Scientist: I have two sequences here. The target is a flavodoxin family protein from Lachnospiraceae, and the binder is a 91-residue minibinder.
Target: MSKILLFLGSPRKNGISHALAEQVVAGAKSAGAEIVTYNLNDEAIKGCQGCNYCRAHDGCATKDGLAPFYEHIDEVKGIVATFPIYFNSVSAQSKKLIDRSYPLLDENFSPRHPGMKLVTVFSHLAADETYYESVRAATNQTFLDAGCELVDSILGCGIETADQIPAELLERAFHAGVNLAK
Starting binder: GPKLSQFNGDEQEELQKAVARQVKKARLRLEKYSDSHERNSKSPLTPENIEAWREQQIRMVQGRARGDFEDEDQQQYAKDRFEELLDELLQ

Structure prediction before any mutation:
Amino acid sequence: MSKILLFLGSPRKNGISHALAEQVVAGAKSAGAEIVTYNLNDEAIKGCQGCNYCRAHDGCATKDGLAPFYEHIDEVKGIVATFPIYFNSVSAQSKKLIDRSYPLLDENFSPRHPGMKLVTVFSHLAADETYYESVRAATNQTFLDAGCELVDSILGCGIETADQIPAELLERAFHAGVNLAK
Amino acid sequence: GPKLSQFNGDEQEELQKAVARQVKKARLRLEKYSDSHERNSKSPLTPENIEAWREQQIRMVQGRARGDFEDEDQQQYAKDRFEELLDELLQ
């Protein structure tokens, strides 16, 4: 059974990125995946402490809500992570994941755990889909550097409420989830 | 290097479990690496890249063994046995 991790970077359960991620998860489940969810707004998940432990060791010295992620990472087939963009950058919650991905690289910045599949989900209110393309590229690059294989990068922009998400975007998100689990 | 027989029965069991876990993890890493079309094309499994990957795996196990075992002979045994089994995996 394929294990897929869901990292929720939004503080809101009814936001655009969450609704799109639920479609990705539905697609992954339809392909037989098991889903393990990390809510990055959880107070039990801290930011990077800057200790440099992972420069010499596999994993993170901060033993918090992300501890199972590092311990079981080799059993993970893929991840889906959400990145709402608020004020010119991804949410503080999703930045925790970006910073806490440093242990996935060794002392030479080579991936320790290459080959995980990746779906990223972004959202922002600006209707121009190119408005934050540099933010999205930099965010995707973090996980590519860590050895992930990008399956799809999904953007919900210019949408105020989940019921306004175009059907074709929901279908794309579902399909990305199916491909994530294969 | 250290031999398994120099340790007591509980120590032998603990060492064998630790090494088996690390070999399982290495096999899973290799499978994902091999299955990733994008990653495999960027760092294909040439003899040079396989050797670099092998060295990285051994360093990771050395670090884990230093955390798991205070006894230097146990650390060395875990590394040596892992290396032996990793070489079998790479054939």
Where do they meet, and how solid is that picture?

Colleague: It is all computed: nobody has assayed anything, and both the structures and the effects on binding are a model's predictions. In the model, two binder helices sit on a mostly loop-built, largely acidic face of the target. On helix 1, Lys25, Leu28, Arg29 and Lys32 line up along the target's Glu71 to Val76, with Arg29 in a salt bridge to Asp74. Further along, Tyr33 and Arg39 lie on Pro114, and Ser36 hydrogen-bonds to Glu149. On helix 2, Gln56 bonds to Asp106, Arg59 forms salt bridges with Asp106 and Glu107, and Met60 rests on Asp58 and Arg112.

Scientist: That starting binder is the reference, then. Does L28M+R29W make it stickier to the target?

Colleague: No, far less sticky, by prediction. In the reference, Leu28 and Arg29 both lie on the target's Asp74, and Arg29 also pairs with its charge. With the edits, the model finds no docking it trusts, so the new contacts can't be read. Tryptophan has no charge to offer Asp74, which may be part of the trouble. The reference stays.

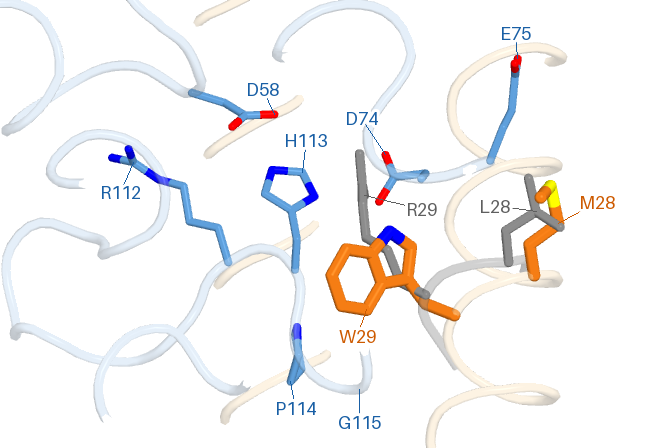
Close-up of L28M and R29W laid onto the reference pose, old side chains gray and new ones orange, with target residues including Asp74, Glu75 and Pro114 in blue. Only one of the repeated predictions is pictured each time, with dashes for its possible hydrogen bonds; the description keeps to bonds found in a majority of the models.

Scientist: Had the designers chosen L28F+E38R, would the binder have held onto the target more firmly?

Colleague: No, much less firmly, the model expects. Leu28 sits against Asp74, while Glu38 only grazes the target's Leu144, Glu149 and Leu150. Again no dependable docking emerges. Phenylalanine is bulkier than leucine and may not fit as well, but E38R changes too, so the blame can't be assigned. The reference is unchanged.

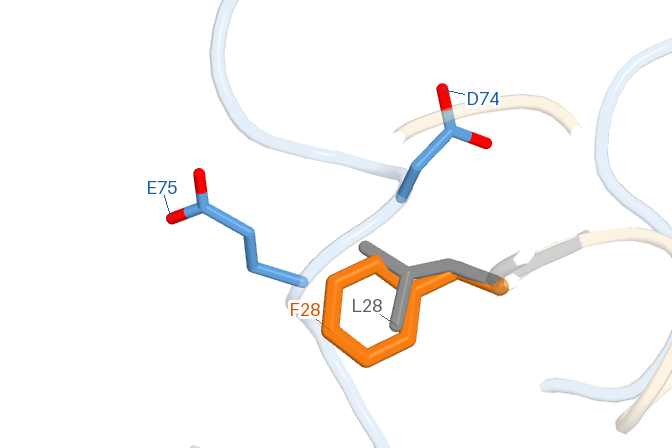
Close-up of L28F laid onto the reference pose, with the target's Asp74 and Glu75.

Scientist: What's the predicted binding outcome of R21Y+N40Q?

Colleague: An improvement, and a large one. Neither old side chain, both on helix 1, has a steady contact with the target. Now Tyr21 lightly touches the target's Glu71, and Gln40 lies against Glu149. Nearby, the binder's Ser36 also gains contact with Gly115. Glutamine is longer than asparagine, which probably helps it reach Glu149, though the two edits aren't separated. Both carry forward, and this design becomes the reference.

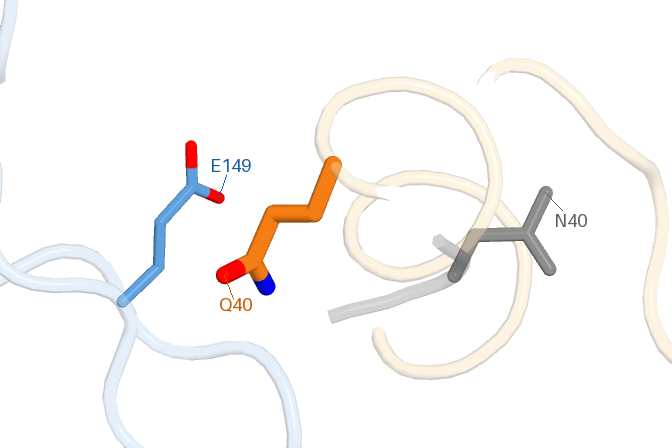
Close-up of N40Q, with the old binder laid onto the new pose and the target's Glu149 drawn.

Scientist: True or false: compared with the new reference, L28Y+Q40K changes predicted binding to the target very little.

Colleague: False; binding deteriorates badly in the prediction. Leu28 gives up its place on Asp74 and Gln40 its place on Glu149, with no clear docking to replace them. Lysine's positive charge might have suited Glu149, so charge alone doesn't explain this. Tyrosine's bulk at 28 may be the problem. Neither edit is kept.

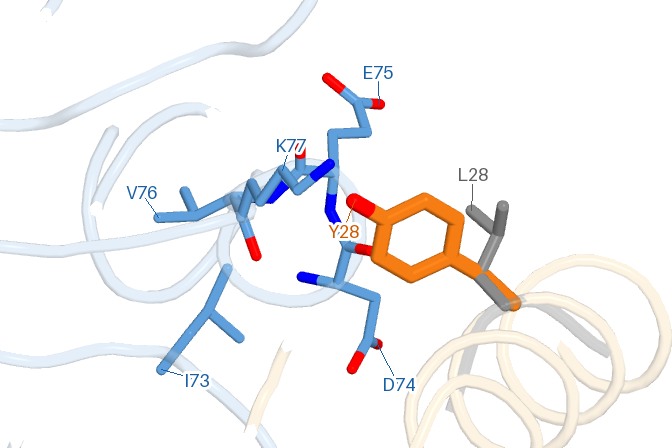
Close-up of L28Y laid onto the reference pose, with the target's Ile73, Asp74, Glu75, Val76 and Lys77.

Scientist: Would ordering S36K+G63S give me a better binder than I have now?

Colleague: No, a much worse binder, as modelled. Ser36 is a small side chain tucked against the target's Gly115 and hydrogen-bonded to Glu149. Gly63, on helix 2, just brushes His57. With both changed, the docking becomes uncertain. Lysine is far larger than serine, so crowding near Gly115 is a plausible cause. The reference stands.

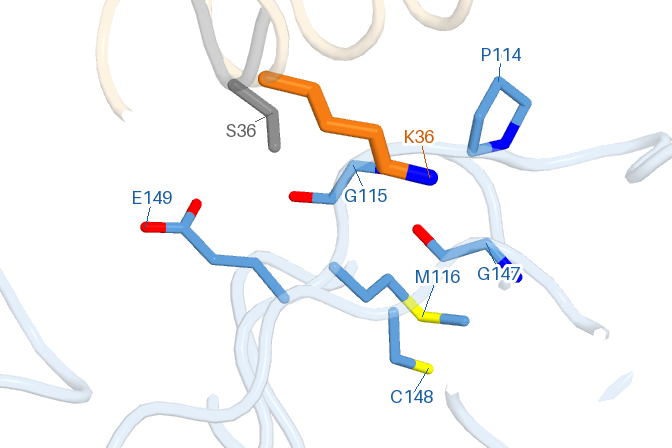
Close-up of S36K laid onto the reference pose, with target residues including Gly115, Met116 and Glu149.

Scientist: Does L28P+R59V make this binder stickier to the target?

Colleague: No, far less sticky, according to the model. Leu28 loses its contact with Asp74, and Arg59 on helix 2 loses its salt bridges with the target's Asp106 and Glu107. No stable arrangement is predicted. Proline fits poorly inside a helix and valine has no charge, so either edit could be responsible. Both are dropped.

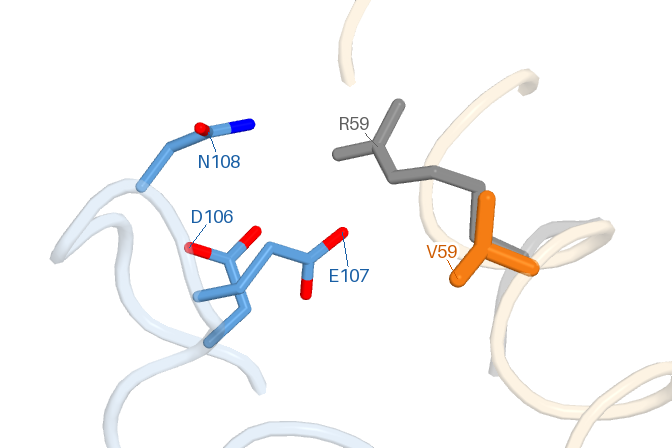
Close-up of R59V laid onto the reference pose, with the target's Asp106, Glu107 and Asn108.

Scientist: Had the designers chosen A20E+Q40N, would the binder have held on more firmly?

Colleague: No, much less firmly, by prediction. Position 20 has no steady target contact before or after. Asn40, however, no longer rests on Glu149 as Gln40 does, and Ser36 loses both its contact with Gly115 and its hydrogen bond to Glu149. Asparagine's shorter side chain probably falls short here, though A20E may contribute. Gln40 stays in the reference.

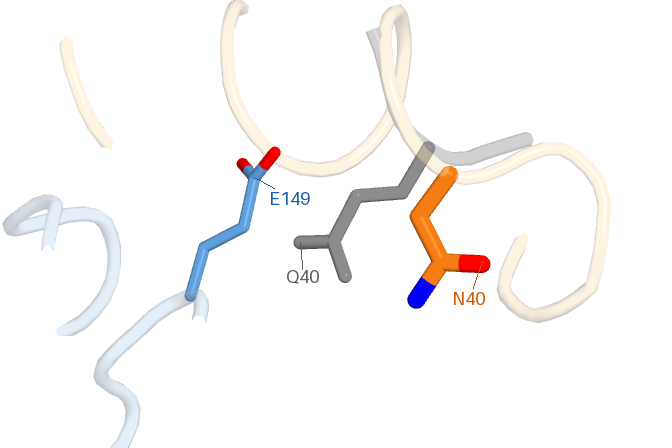
Close-up of Q40N, with the target's Glu149.

Scientist: What's the predicted outcome of R39S+Q40K?

Colleague: A reduction, and a large one. In the current reference, Arg39 forms a salt bridge with the target's Glu149, despite lying near the like-charged Lys117. Gln40 touches Glu149 too. The variant has no docking the model can stand behind. Serine is short and uncharged, so losing the salt bridge is a likely factor, and Lys40's charge evidently doesn't make up for it. The reference holds.

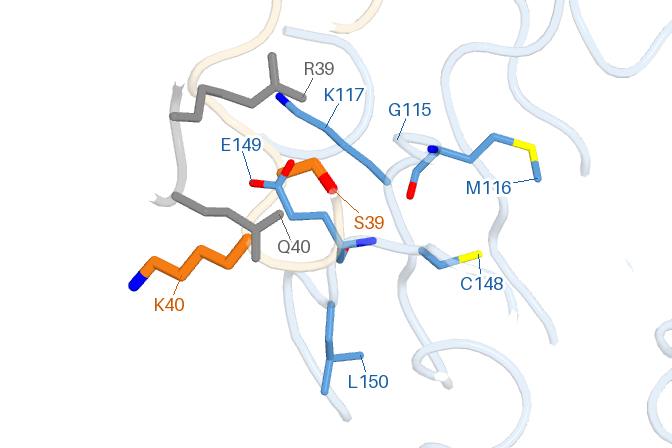
Close-up of R39S and Q40K laid onto the reference pose, with target residues including Lys117 and Glu149.

Scientist: True or false: compared with the reference, R39E+Q56T changes predicted binding very little.

Colleague: False; binding deteriorates sharply in the model. Arg39 gives up its pairing with Glu149, and Gln56 on helix 2 its hydrogen bonds to Asp106 and to the backbone of Pro111. The predicted docking falls apart. Glutamate at 39 would put a negative charge near Glu149, which should repel it. The effect of Q56T can't be separated out. Neither edit goes forward.

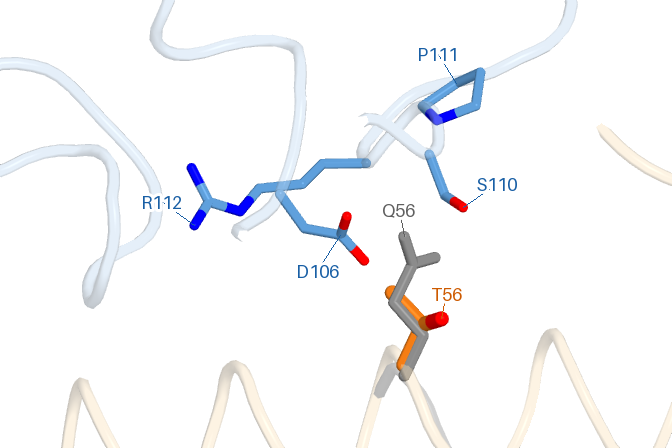
Close-up of Q56T laid onto the reference pose, with the target's Asp106, Ser110, Pro111 and Arg112.

Scientist: Would ordering R39Y+M60L give me a better binder than I have now?

Colleague: No, a much worse binder is expected. Arg39 is the partner of Glu149, and Met60 on helix 2 lies on the target's Asp58 and Arg112. The variant gives no docking worth reading. Tyrosine can't replace arginine's charge, which may matter more than the milder swap of methionine for leucine, but the pair was only tried together. The reference stays.

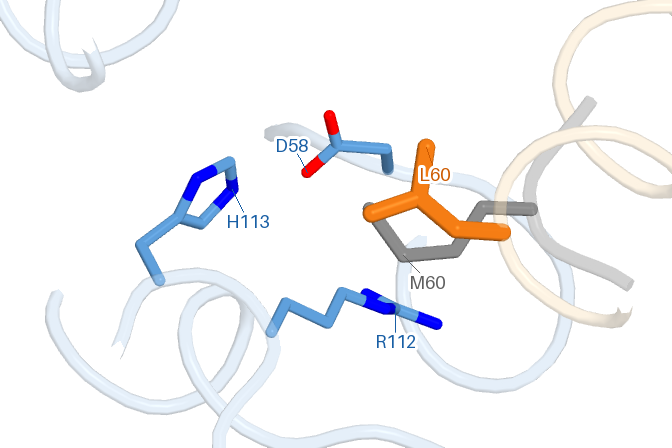
Close-up of M60L, with the target's Asp58, Arg112 and His113.

Scientist: Does Q40N+R59K make this binder stickier?

Colleague: No, far less sticky, the prediction says. Gln40 touches Glu149, and Arg59 bridges to Asp106 and Glu107. The model can't place the variant with any certainty. Lysine keeps the positive charge at 59, so lost charge isn't the explanation. Asparagine's shorter reach at 40 may be, as in the earlier design with that edit. Both are set aside.

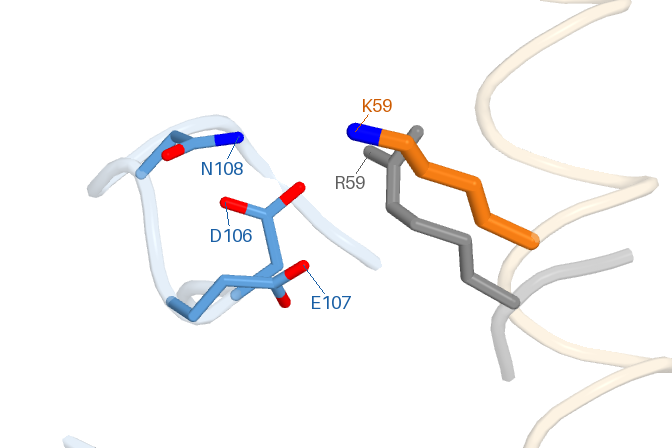
Close-up of R59K, with the target's Asp106, Glu107 and Asn108.

Scientist: Had the designers chosen K25T+Q40M, would the binder have held on more firmly?

Colleague: No, much less firmly, as computed. Lys25 on helix 1 lies along the target's Asp74 and forms a salt bridge with it, while Gln40 rests on Glu149. Afterwards no docking is trustworthy. Threonine is uncharged and can't make that salt bridge, and methionine lacks glutamine's polar end, so either could hurt. The reference is unchanged.

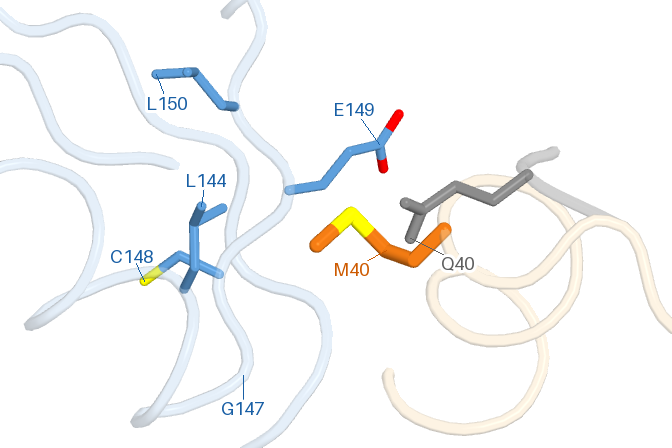
Close-up of Q40M laid onto the reference pose, with target residues including Leu144, Glu149 and Leu150.

Scientist: What's the predicted outcome of K24Y+G63N?

Colleague: A large reduction. The contacts don't explain it well: Lys24 has no steady contact with the target, and Gly63 only skims His57. Even so, the model loses its hold on the docking. I'd leave the cause open. Neither edit is kept.

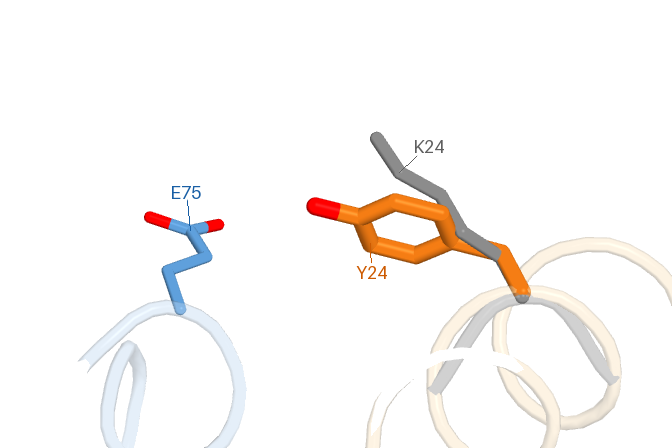
Close-up of K24Y laid onto the reference pose, with the target's Glu75.

Scientist: True or false: compared with the reference, D35E+Q57N changes predicted binding very little.

Colleague: False; binding improves, plainly though not hugely, in the prediction. Asp35 on helix 1 and Gln57 on helix 2 have no steady target contact, and neither do their replacements. Both swaps are gentle: glutamate keeps the negative charge and asparagine stays polar. The contacts give no reason for the gain. Both edits carry forward, and this is the new reference.

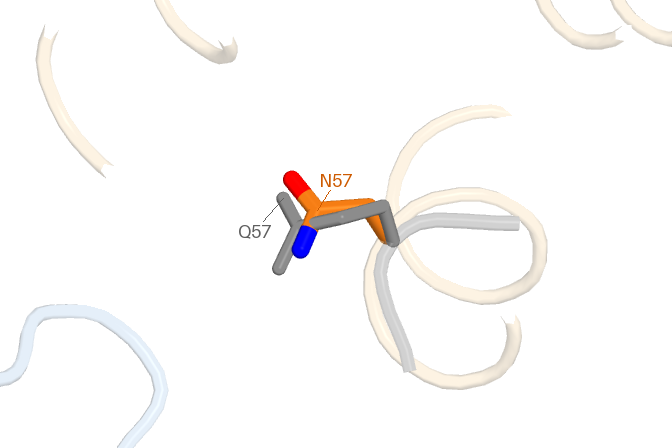
Close-up of Q57N, with no target residue near enough to be drawn.

Scientist: Would ordering R29L+R39Y give me a better binder than I have now?

Colleague: No, a much worse binder, by the model's estimate. Arg29 pairs with the target's Asp74 and Arg39 with Glu149. Leucine and tyrosine are both uncharged, so two salt bridges go at once, which probably explains why no firm docking is predicted. The reference stands.

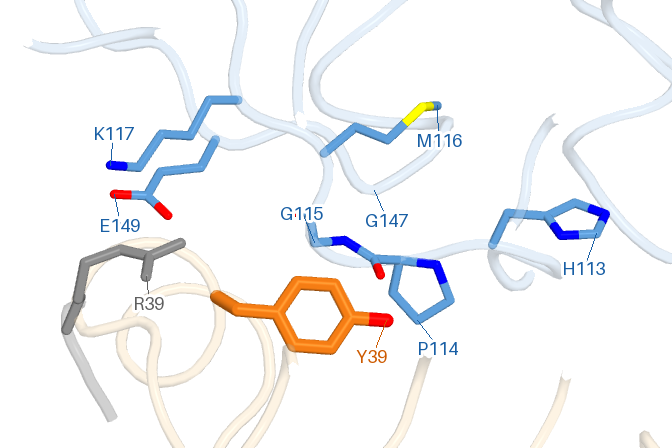
Close-up of R39Y laid onto the reference pose, with target residues including Pro114, Lys117 and Glu149.

Scientist: Does E31A+Q40L make this binder stickier?

Colleague: No, far less sticky in the prediction. Leu40 still lies against Glu149, just as Gln40 does. Glu31 on helix 1 has only a faint touch on the target's Met1, and Ala31 loses it. That seems too little to account for so large a drop. Leucine does put a greasy side chain beside a charged one, which may count against it. Neither edit is adopted.

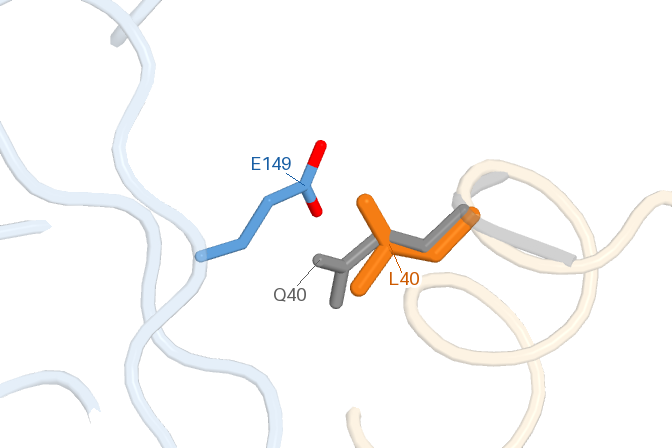
Close-up of Q40L, with the target's Glu149.

Scientist: Had the designers chosen Y21K+K32I, would the binder have held on more firmly?

Colleague: No, much less firmly, the model suggests. Tyr21 now hydrogen-bonds to the target's Glu71. Lys32 bonds to the backbone of Ile73, Asp74 and Val76 and lies against Asp74 and Gly115. The variant has no settled docking. Isoleucine's side chain can't hydrogen-bond, so K32I likely costs a good deal, though Y21K may add to it. The reference stays.

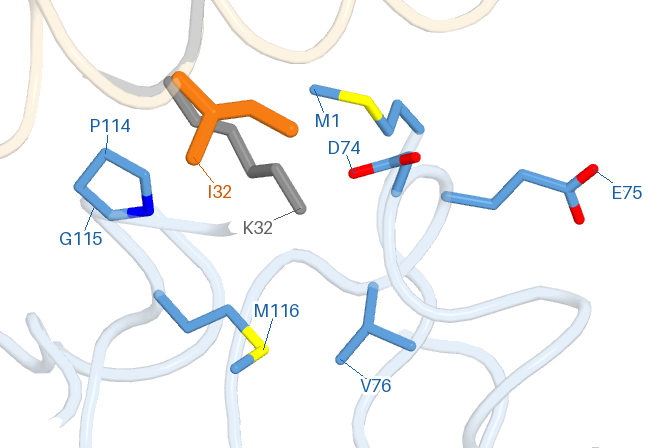
Close-up of K32I laid onto the reference pose, with target residues including Asp74, Val76 and Gly115.

Scientist: And the predicted outcome of L28V+R39M?

Colleague: A reduction, again large. Leu28 lies on the target's Asp74 and Glu75, and Arg39 pairs with Glu149. No reliable docking survives the change. Methionine has no charge for Glu149, and that loss is a probable contributor; valine is also smaller than leucine. Both are rejected.

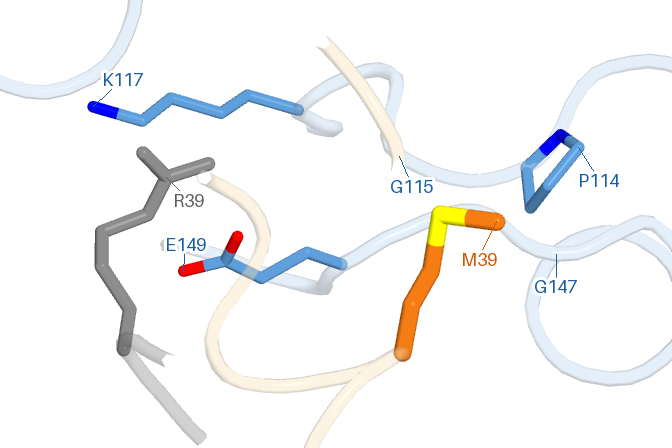
Close-up of R39M laid onto the reference pose, with the target's Pro114, Gly115, Lys117, Gly147 and Glu149.

Scientist: So which design comes out on top?

Colleague: The one carrying R21Y+N40Q+D35E+Q57N, predicted to bind far better than the starting binder.
Best design: GPKLSQFNGDEQEELQKAVAYQVKKARLRLEKYSESHERQSKSPLTPENIEAWREQNIRMVQGRARGDFEDEDQQQYAKDRFEELLDELLQ

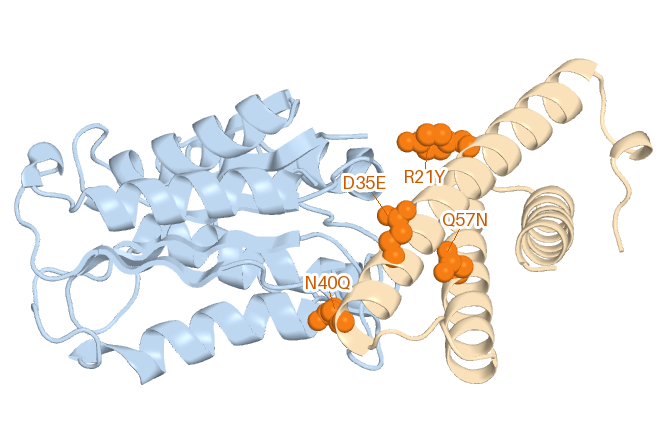
The whole final complex, target pale blue and binder pale orange, with the side chains that differ from the start as orange spheres.

Scientist: What does this target want from a binder?

Colleague: The predictions favor positive side chains facing its acidic patches: Lys25 and Arg29 at Asp74, Arg39 at Glu149, and Arg59 at Asp106 and Glu107. Every uncharged replacement tried at these positions fares far worse, as does glutamate at 39. Even lysine fails at 59, though alongside Q40N. Lys32 matters for its bonds to the target's backbone.

Between the charges, keep Leu28: methionine, phenylalanine, tyrosine, proline and valine all do badly there. Keep Ser36 small and polar beside Gly115 and Glu149. Position 40 favors glutamine, which is long and polar; asparagine, lysine, methionine and leucine all fall behind. On helix 2, Gln56 and Met60 look worth keeping, on the evidence of one design each. Tyr33 rests on Pro114 but is never varied.

Avoid stripping charge from the arginines or putting bulk at 36. One caution: every design changes two positions at once, so these are leanings, not isolated effects. And D35E+Q57N shows that a predicted gain can come from positions that don't touch the target at all.